Mutating a nanobody against a peptidase S26 domain-containing protein

Target, a peptidase S26 domain-containing protein from Alphaproteobacteria: MAWKVFRISGSSMYPTVNDGDFILAKNYKTTPTQGSVAVIQHPSLGVLIKRITSTSKPQTFVTRGDNNISLDSSTVGLVSDKEIKYQAIWRLSPQGISKLQIC

Starting binder, a nanobody numbered sequentially along its chain: QVQLVESGGGLVQAGGSLRLSCGASGTISRLVMMGWYRQASGKQRELVASILDEDNTMYADSVKGRFTISRDNAKNTVYLQMNSLKPEDTAVYYCKAVDLIGDDLIQYWGQGTQVTVSS

The two are predicted to dock like this:
Amino acid sequence: MAWKVFRISGSSMYPTVNDGDFILAKNYKTTPTQGSVAVIQHPSLGVLIKRITSTSKPQTFVTRGDNNISLDSSTVGLVSDKEIKYQAIWRLSPQGISKLQIC
Amino acid sequence: QVQLVESGGGLVQAGGSLRLSCGASGTISRLVMMGWYRQASGKQRELVASILDEDNTMYADSVKGRFTISRDNAKNTVYLQMNSLKPEDTAVYYCKAVDLIGDDLIQYWGQGTQVTVSS
């Protein structure tokens, strides 16, 4: 089961995705990709959609929203590759289909 | 290549109903989304409804509660049930399909079917 569908809720990833958009996401092949949009299964917060940034520690990532008024990484904290499940690759919105950029 | 054929358009009085159908054929890998867009004369094409599966649909605000999108995966067919039609629903309705080939999404469009709602 390679591809998963997720519905976007909230504004933390605006303008990359909007509330009510869908994403198509796929498991990372190996290590989560620096700057990708990730689906995270957080132990206390549940399923999150955030951009990830690698750190100097292997398999450890900082998360951020793309909305410039979103909470910073200290609110969600650090995550490991164990919590990072899927890479969001495609955005499906009323305006059409676009590939999510790796930043 | 995927071909899309729309049917079910026509002339209907305001308050009436129509059901659009769109069948996909050809070389299909995995149709992840099908949907309906419309273009009224002099306006931009806009989303009406789209469906990935029974739990994952989108609707334009102007049609919520009146239109219902559904999909028969065995037939590769999408339907649009349009109830309580209004003159402002008059447009050419285009079927859209999105096929997933490997990791890529490919979009296909039908040629359109005219829906005219008279007052």

All structures and binding changes described here are computed predictions, with nothing measured at the bench.

The first step, Q107E in the binder's CDR3, makes predicted binding stronger. Glutamine and glutamate both rest against target I97, so the contacts do not explain the gain. The two side chains are nearly the same shape, which suggests that the negative charge is what helps. Q107E is carried forward into the parent sequence, the best design so far.

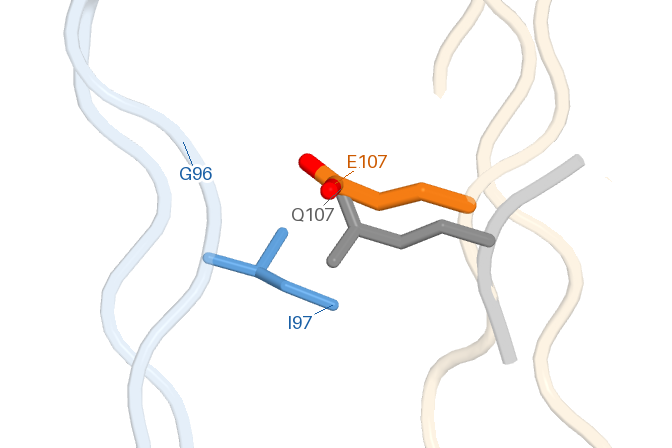
Q107E beside target G96 and I97, with the old side chain gray, the new one orange and target residues blue. Throughout, dashed lines are the polar contacts of just the one model drawn; the text goes by what most predictions agree on, which may be fewer bonds.

In the V98A variant, predicted recognition of the target is about equal to that of the parent sequence. The CDR3 valine touches target I97, whereas alanine is too short to keep any steady contact. That bit of packing seems dispensable, perhaps because binder L105 and E107 also cover I97. With nothing gained, V98 stays.

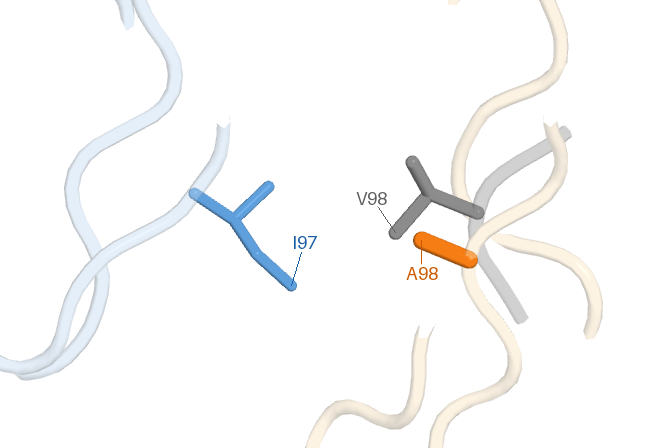
V98A with target I97.

The binder with K96S+D103S+E107L is predicted to be a much weaker hit than the parent sequence, and it cannot be placed on the target with confidence. Three charges leave CDR3 at once. K96 only grazes target G96, but D103 lies against target W3, forms a salt bridge with K26 and makes a backbone hydrogen bond to W90, and E107 is the glutamate just gained. Losing the two acids is a plausible cause, though this step cannot apportion the blame.

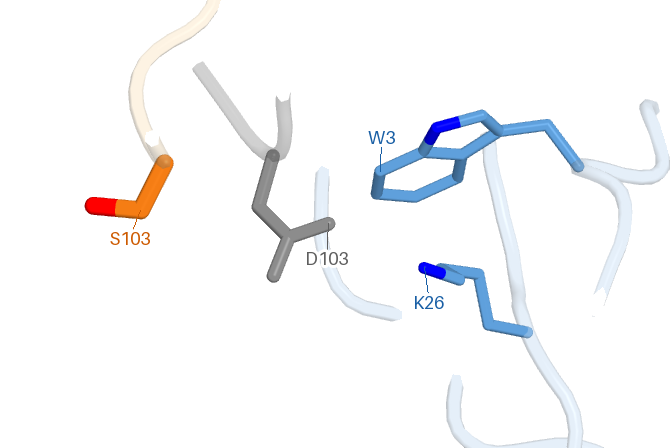
D103S with target W3 and K26.

Set against the parent sequence, V98L+G102N+L105G comes out far worse in the prediction, again with no reliable binding mode. All three sit in CDR3, where V98 touches target I97, G102 brushes W3, and L105 nestles against L24, W90 and I97. Glycine at 105 removes the side chain from that hydrophobic patch, which makes it my first suspect, although extra bulk at 98 or 102 could also disturb the loop.

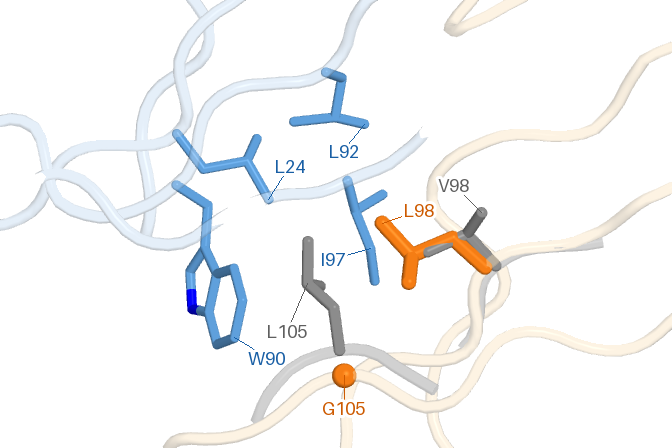
L105G and V98L, laid onto the earlier design's pose, with target L24, W90, L92 and I97.

R30E+D55E+E107Q makes predicted binding weaker. In CDR1, position 30 gives up a glancing contact with target W3, while position 55 in CDR2 has no steady contact as either acid. Glutamine at 107 still sits on target I97, but it undoes the first step, and that reversal could well account for the loss. The parent sequence keeps E107.

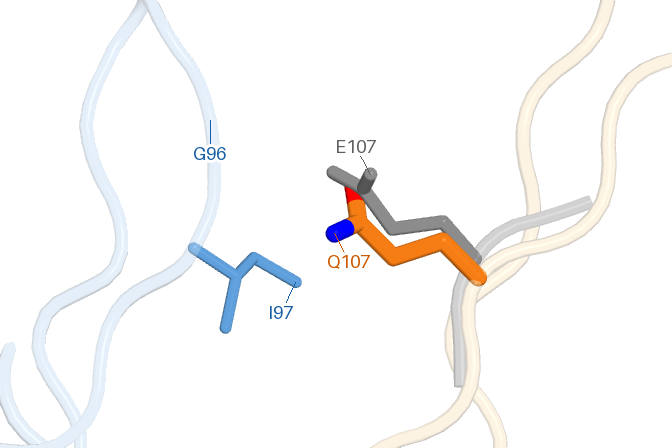
E107Q with target G96 and I97.

In the L52M+D103W+L105G variant, predicted recognition is far poorer than in the parent sequence, and no dependable complex emerges. L52 in CDR2 normally leans on target V5 and F22, and methionine is a fairly mild replacement. The other mutations look harsher: tryptophan cannot pair with target K26 as D103 does, and glycine again vacates the patch under L105. Their separate costs are unknown.

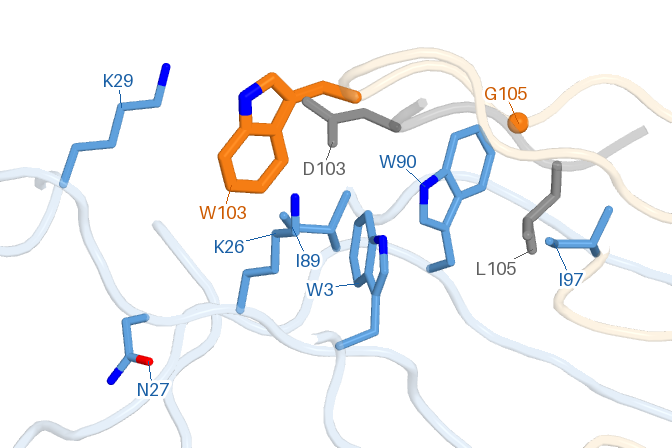
D103W and L105G with target residues including W3, K26, W90 and I97.

The binder with L105F alone is a much weaker predicted hit than the parent sequence. Phenylalanine keeps the contacts with target L24 and W90, but it loses I97 and reaches W3, while binder D103 loses its own packing on W3. Being hydrophobic is apparently not enough here. I read this as a site that fits a branched leucine, where a larger, flat ring sits differently and unsettles the neighboring loop.

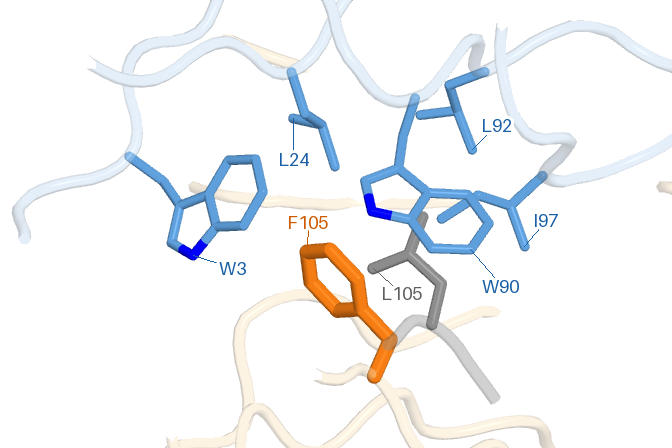
L105F with target W3, L24, W90, L92 and I97.

Compared with the parent sequence, D103V is predicted to be worse. Valine still packs against target W3, and the backbone hydrogen bond to W90 survives, so the one contact that disappears is the salt bridge to target K26. This single mutation is good evidence that the aspartate's charge contributes.

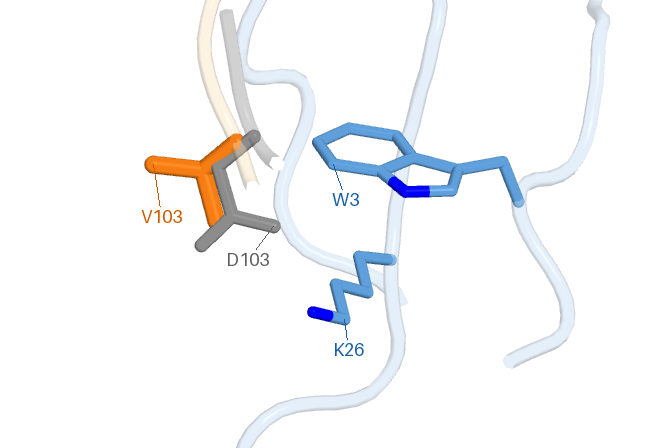
D103V with target W3 and K26.

L52F+L100F+G102D makes predicted binding much weaker, even though the new side chains touch more of the target. F52 adds target L24 and L92 to V5 and F22. In CDR3, F100 extends from target W3 to L24, W90 and I97, and D102 skims K26 and W90 as well as W3. Elsewhere, binder D103 lets go of W3 and trades its backbone hydrogen bond with W90 for one with target K99, and framework Y37 loses its hydrogen bond to the backbone of target P94. The added bulk seems to push the binder out of register, though no single mutation can be blamed.

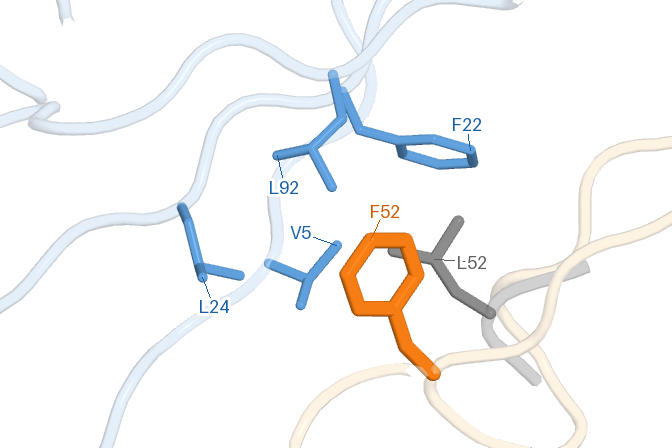
L52F with target V5, F22, L24 and L92.

In the R30V+K96L+D103M variant, predicted recognition is poorer than in the parent sequence. Positions 30 and 96 lose their marginal contacts with target W3 and G96, respectively. Methionine at 103 behaves as valine did, holding on to W3 and the W90 backbone bond but offering no charge to target K26. The missing salt bridge is the likeliest explanation, with the other two mutations possibly contributing.

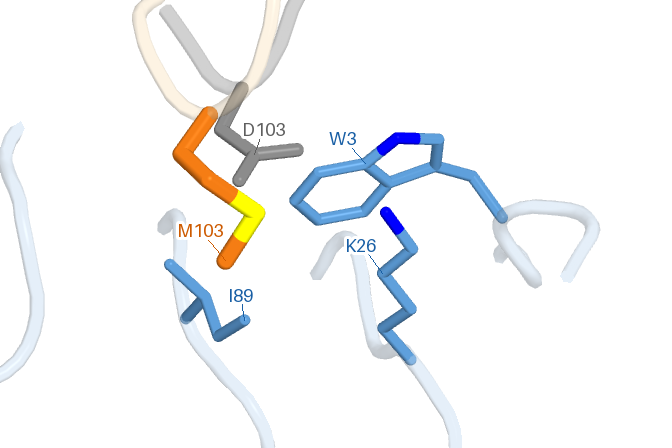
D103M with target W3, K26 and I89.

The binder with R30E+L31I+M33E, all in CDR1, is predicted to be a stronger hit than the parent sequence. Little changes locally: E30 drops the faint contact with target W3, position 31 has no steady contact before or after, and E33 lies on target L92 as methionine did. Farther away, binder E107 gains a hydrogen bond to the backbone of target I97. The loop's added negative charge may suit a target with several nearby basic residues, or the binder may simply seat a little differently. None of the three is isolated, and R30E also appeared in a weaker combination, so the credit is shared. All three join the parent sequence.

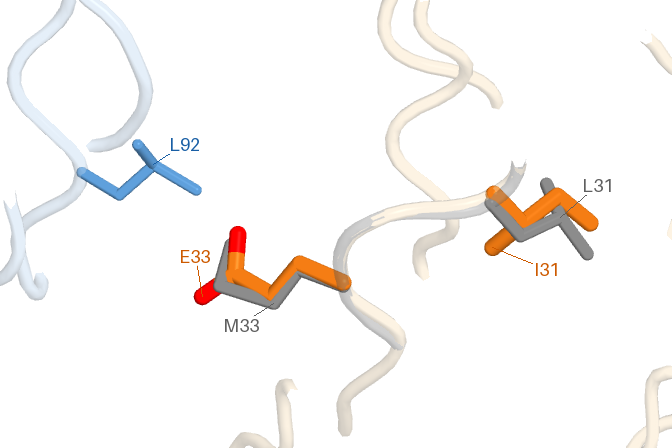
M33E and L31I with target L92.

Measured against this new parent sequence in the prediction, L100I is worse. Isoleucine still meets target W3, and binder L52 even picks up a contact with target L92, so the contacts offer no clear reason. Branching closer to the backbone may alter how CDR3 sits. L100 stays.

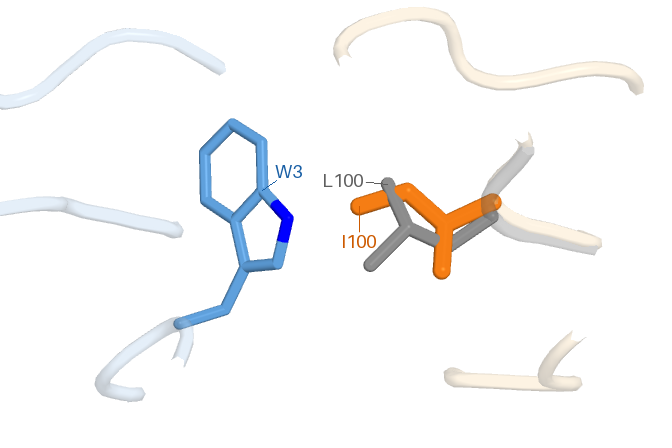
L100I with target W3.

E33R makes predicted binding much weaker, leaving no convincing placement on the target. Both methionine and glutamate at this position rest on target L92, so a negative charge is not required for that contact. Arginine is longer and positively charged, and either its size or its charge could be hard to accommodate there.

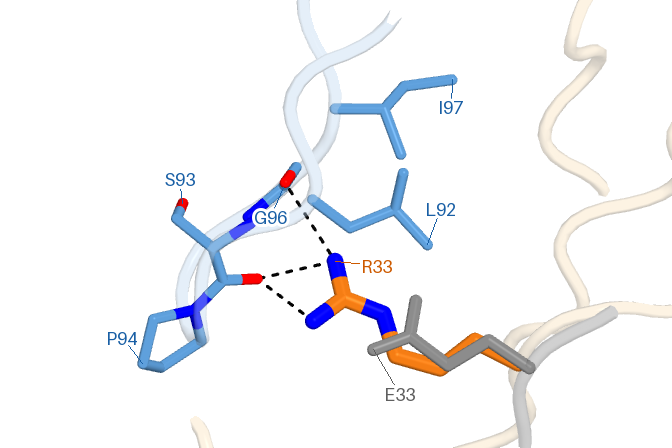
E33R with target L92, S93, P94, G96 and I97.

In the G102K+D103S+L105F variant, predicted recognition is far poorer than in the parent sequence, and the binder's position is unresolved. L105F was already very costly alone, and serine at 103 cannot form the salt bridge to target K26. Lysine also puts a long, positive side chain where glycine just brushed target W3, but its effect cannot be separated from those two liabilities.

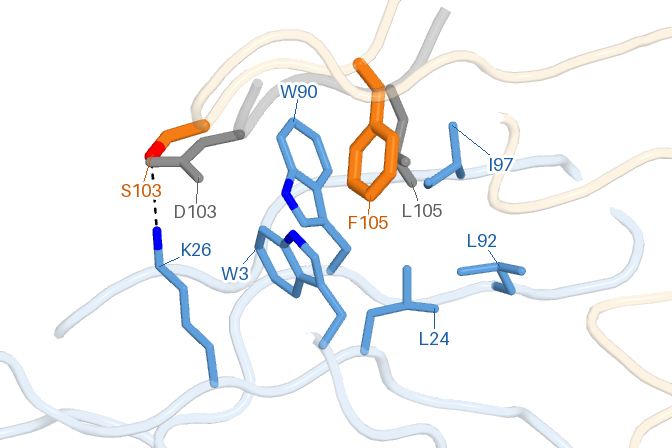
L105F and D103S with target W3, L24, K26, W90, L92 and I97.

The binder with L105R is a much weaker predicted hit than the parent sequence, with no trustworthy docking. The leucine's contacts with target L24, W90 and I97 are hydrophobic, and a charged guanidinium group would be costly to bury among them. Taken with L105F, this suggests that the position needs both the right shape and a nonpolar surface.

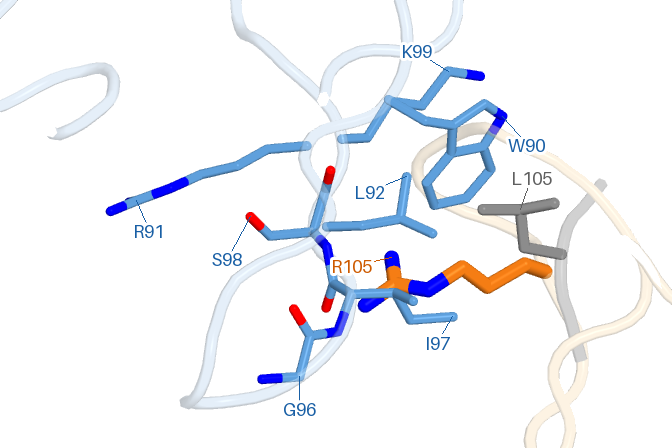
L105R, laid onto the earlier design's pose, with target residues including W90, L92 and I97.

Relative to the parent sequence, D55K is predicted to be about equivalent. Neither side chain at this CDR2 position makes steady contact with the target. A full charge reversal passes with little effect, so any preference for acidic residues is probably local and not a matter of the binder's net charge. D55 is retained.

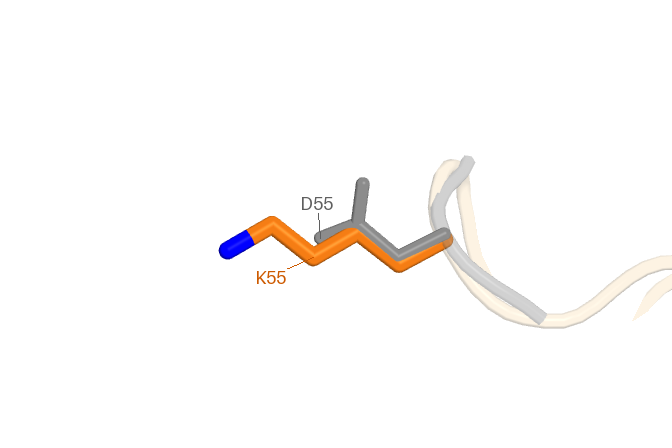
D55K, with no target residue close enough to be drawn.

N56L+L100D+G102V makes predicted binding much weaker, and the complex is too uncertain for new contacts to be read. In the parent sequence, N56 in CDR2 rests on target F22, while L100 packs against W3 and G102 skims it. Aspartate at 100 swaps a hydrophobic partner of the tryptophan for a charge, and valine at 102 restricts a flexible backbone. Either could be responsible, and N56L is not tested alone.

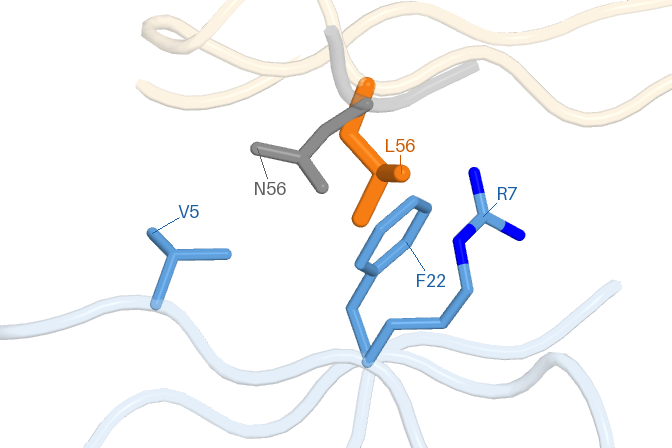
N56L, laid onto the earlier design's pose, with target V5, R7 and F22.

The best design overall carries R30E+L31I+M33E+Q107E. It is predicted to bind better than the starting nanobody, with moderate confidence in the modelled interface.

Final binder: QVQLVESGGGLVQAGGSLRLSCGASGTISEIVEMGWYRQASGKQRELVASILDEDNTMYADSVKGRFTISRDNAKNTVYLQMNSLKPEDTAVYYCKAVDLIGDDLIEYWGQGTQVTVSS

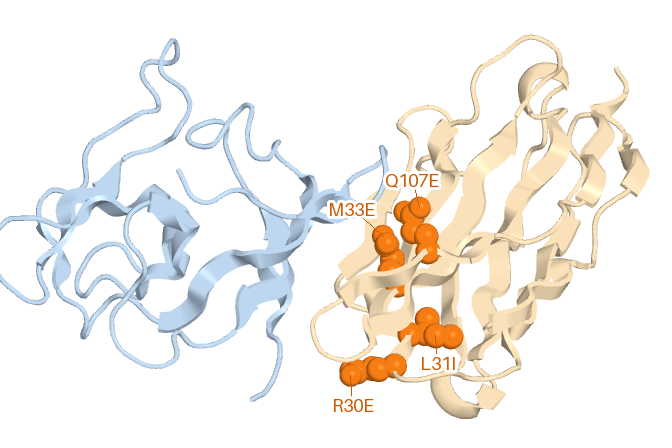
The final complex, with the target pale blue, the binder pale orange and the side chains that differ from the start as orange spheres.

For this target, the predictions favor a CDR3 that fits closely onto a mostly hydrophobic strand surface and adds well-placed acids. The clearest preferences are leucine at binder 105 against target L24, W90 and I97, aspartate at 103 for the salt bridge to K26, and leucine at 100 against W3. Glutamate is preferred to glutamine at 107, where it lies on target I97 and, in the final design, hydrogen bonds to its backbone. In CDR1, E30, I31 and E33 are favored as a set, with E33 on target L92.

The rest of the modelled interface is not probed by single mutations. Binder L52, N56 and M58 gather on target F22, T57 makes a backbone hydrogen bond to target R7, and Y37, L47 and M58 hold target P94. Binder position 55 tolerates either charge, and 98 tolerates alanine.

The predictions disfavor phenylalanine or arginine at 105, arginine at 33, isoleucine at 100 and loss of the acid at 103. Every variant that replaces G102 or puts glycine at 105 also fares badly, though always alongside other mutations. Larger side chains that merely touch more of the target bring no predicted benefit here, so the existing fit is worth preserving.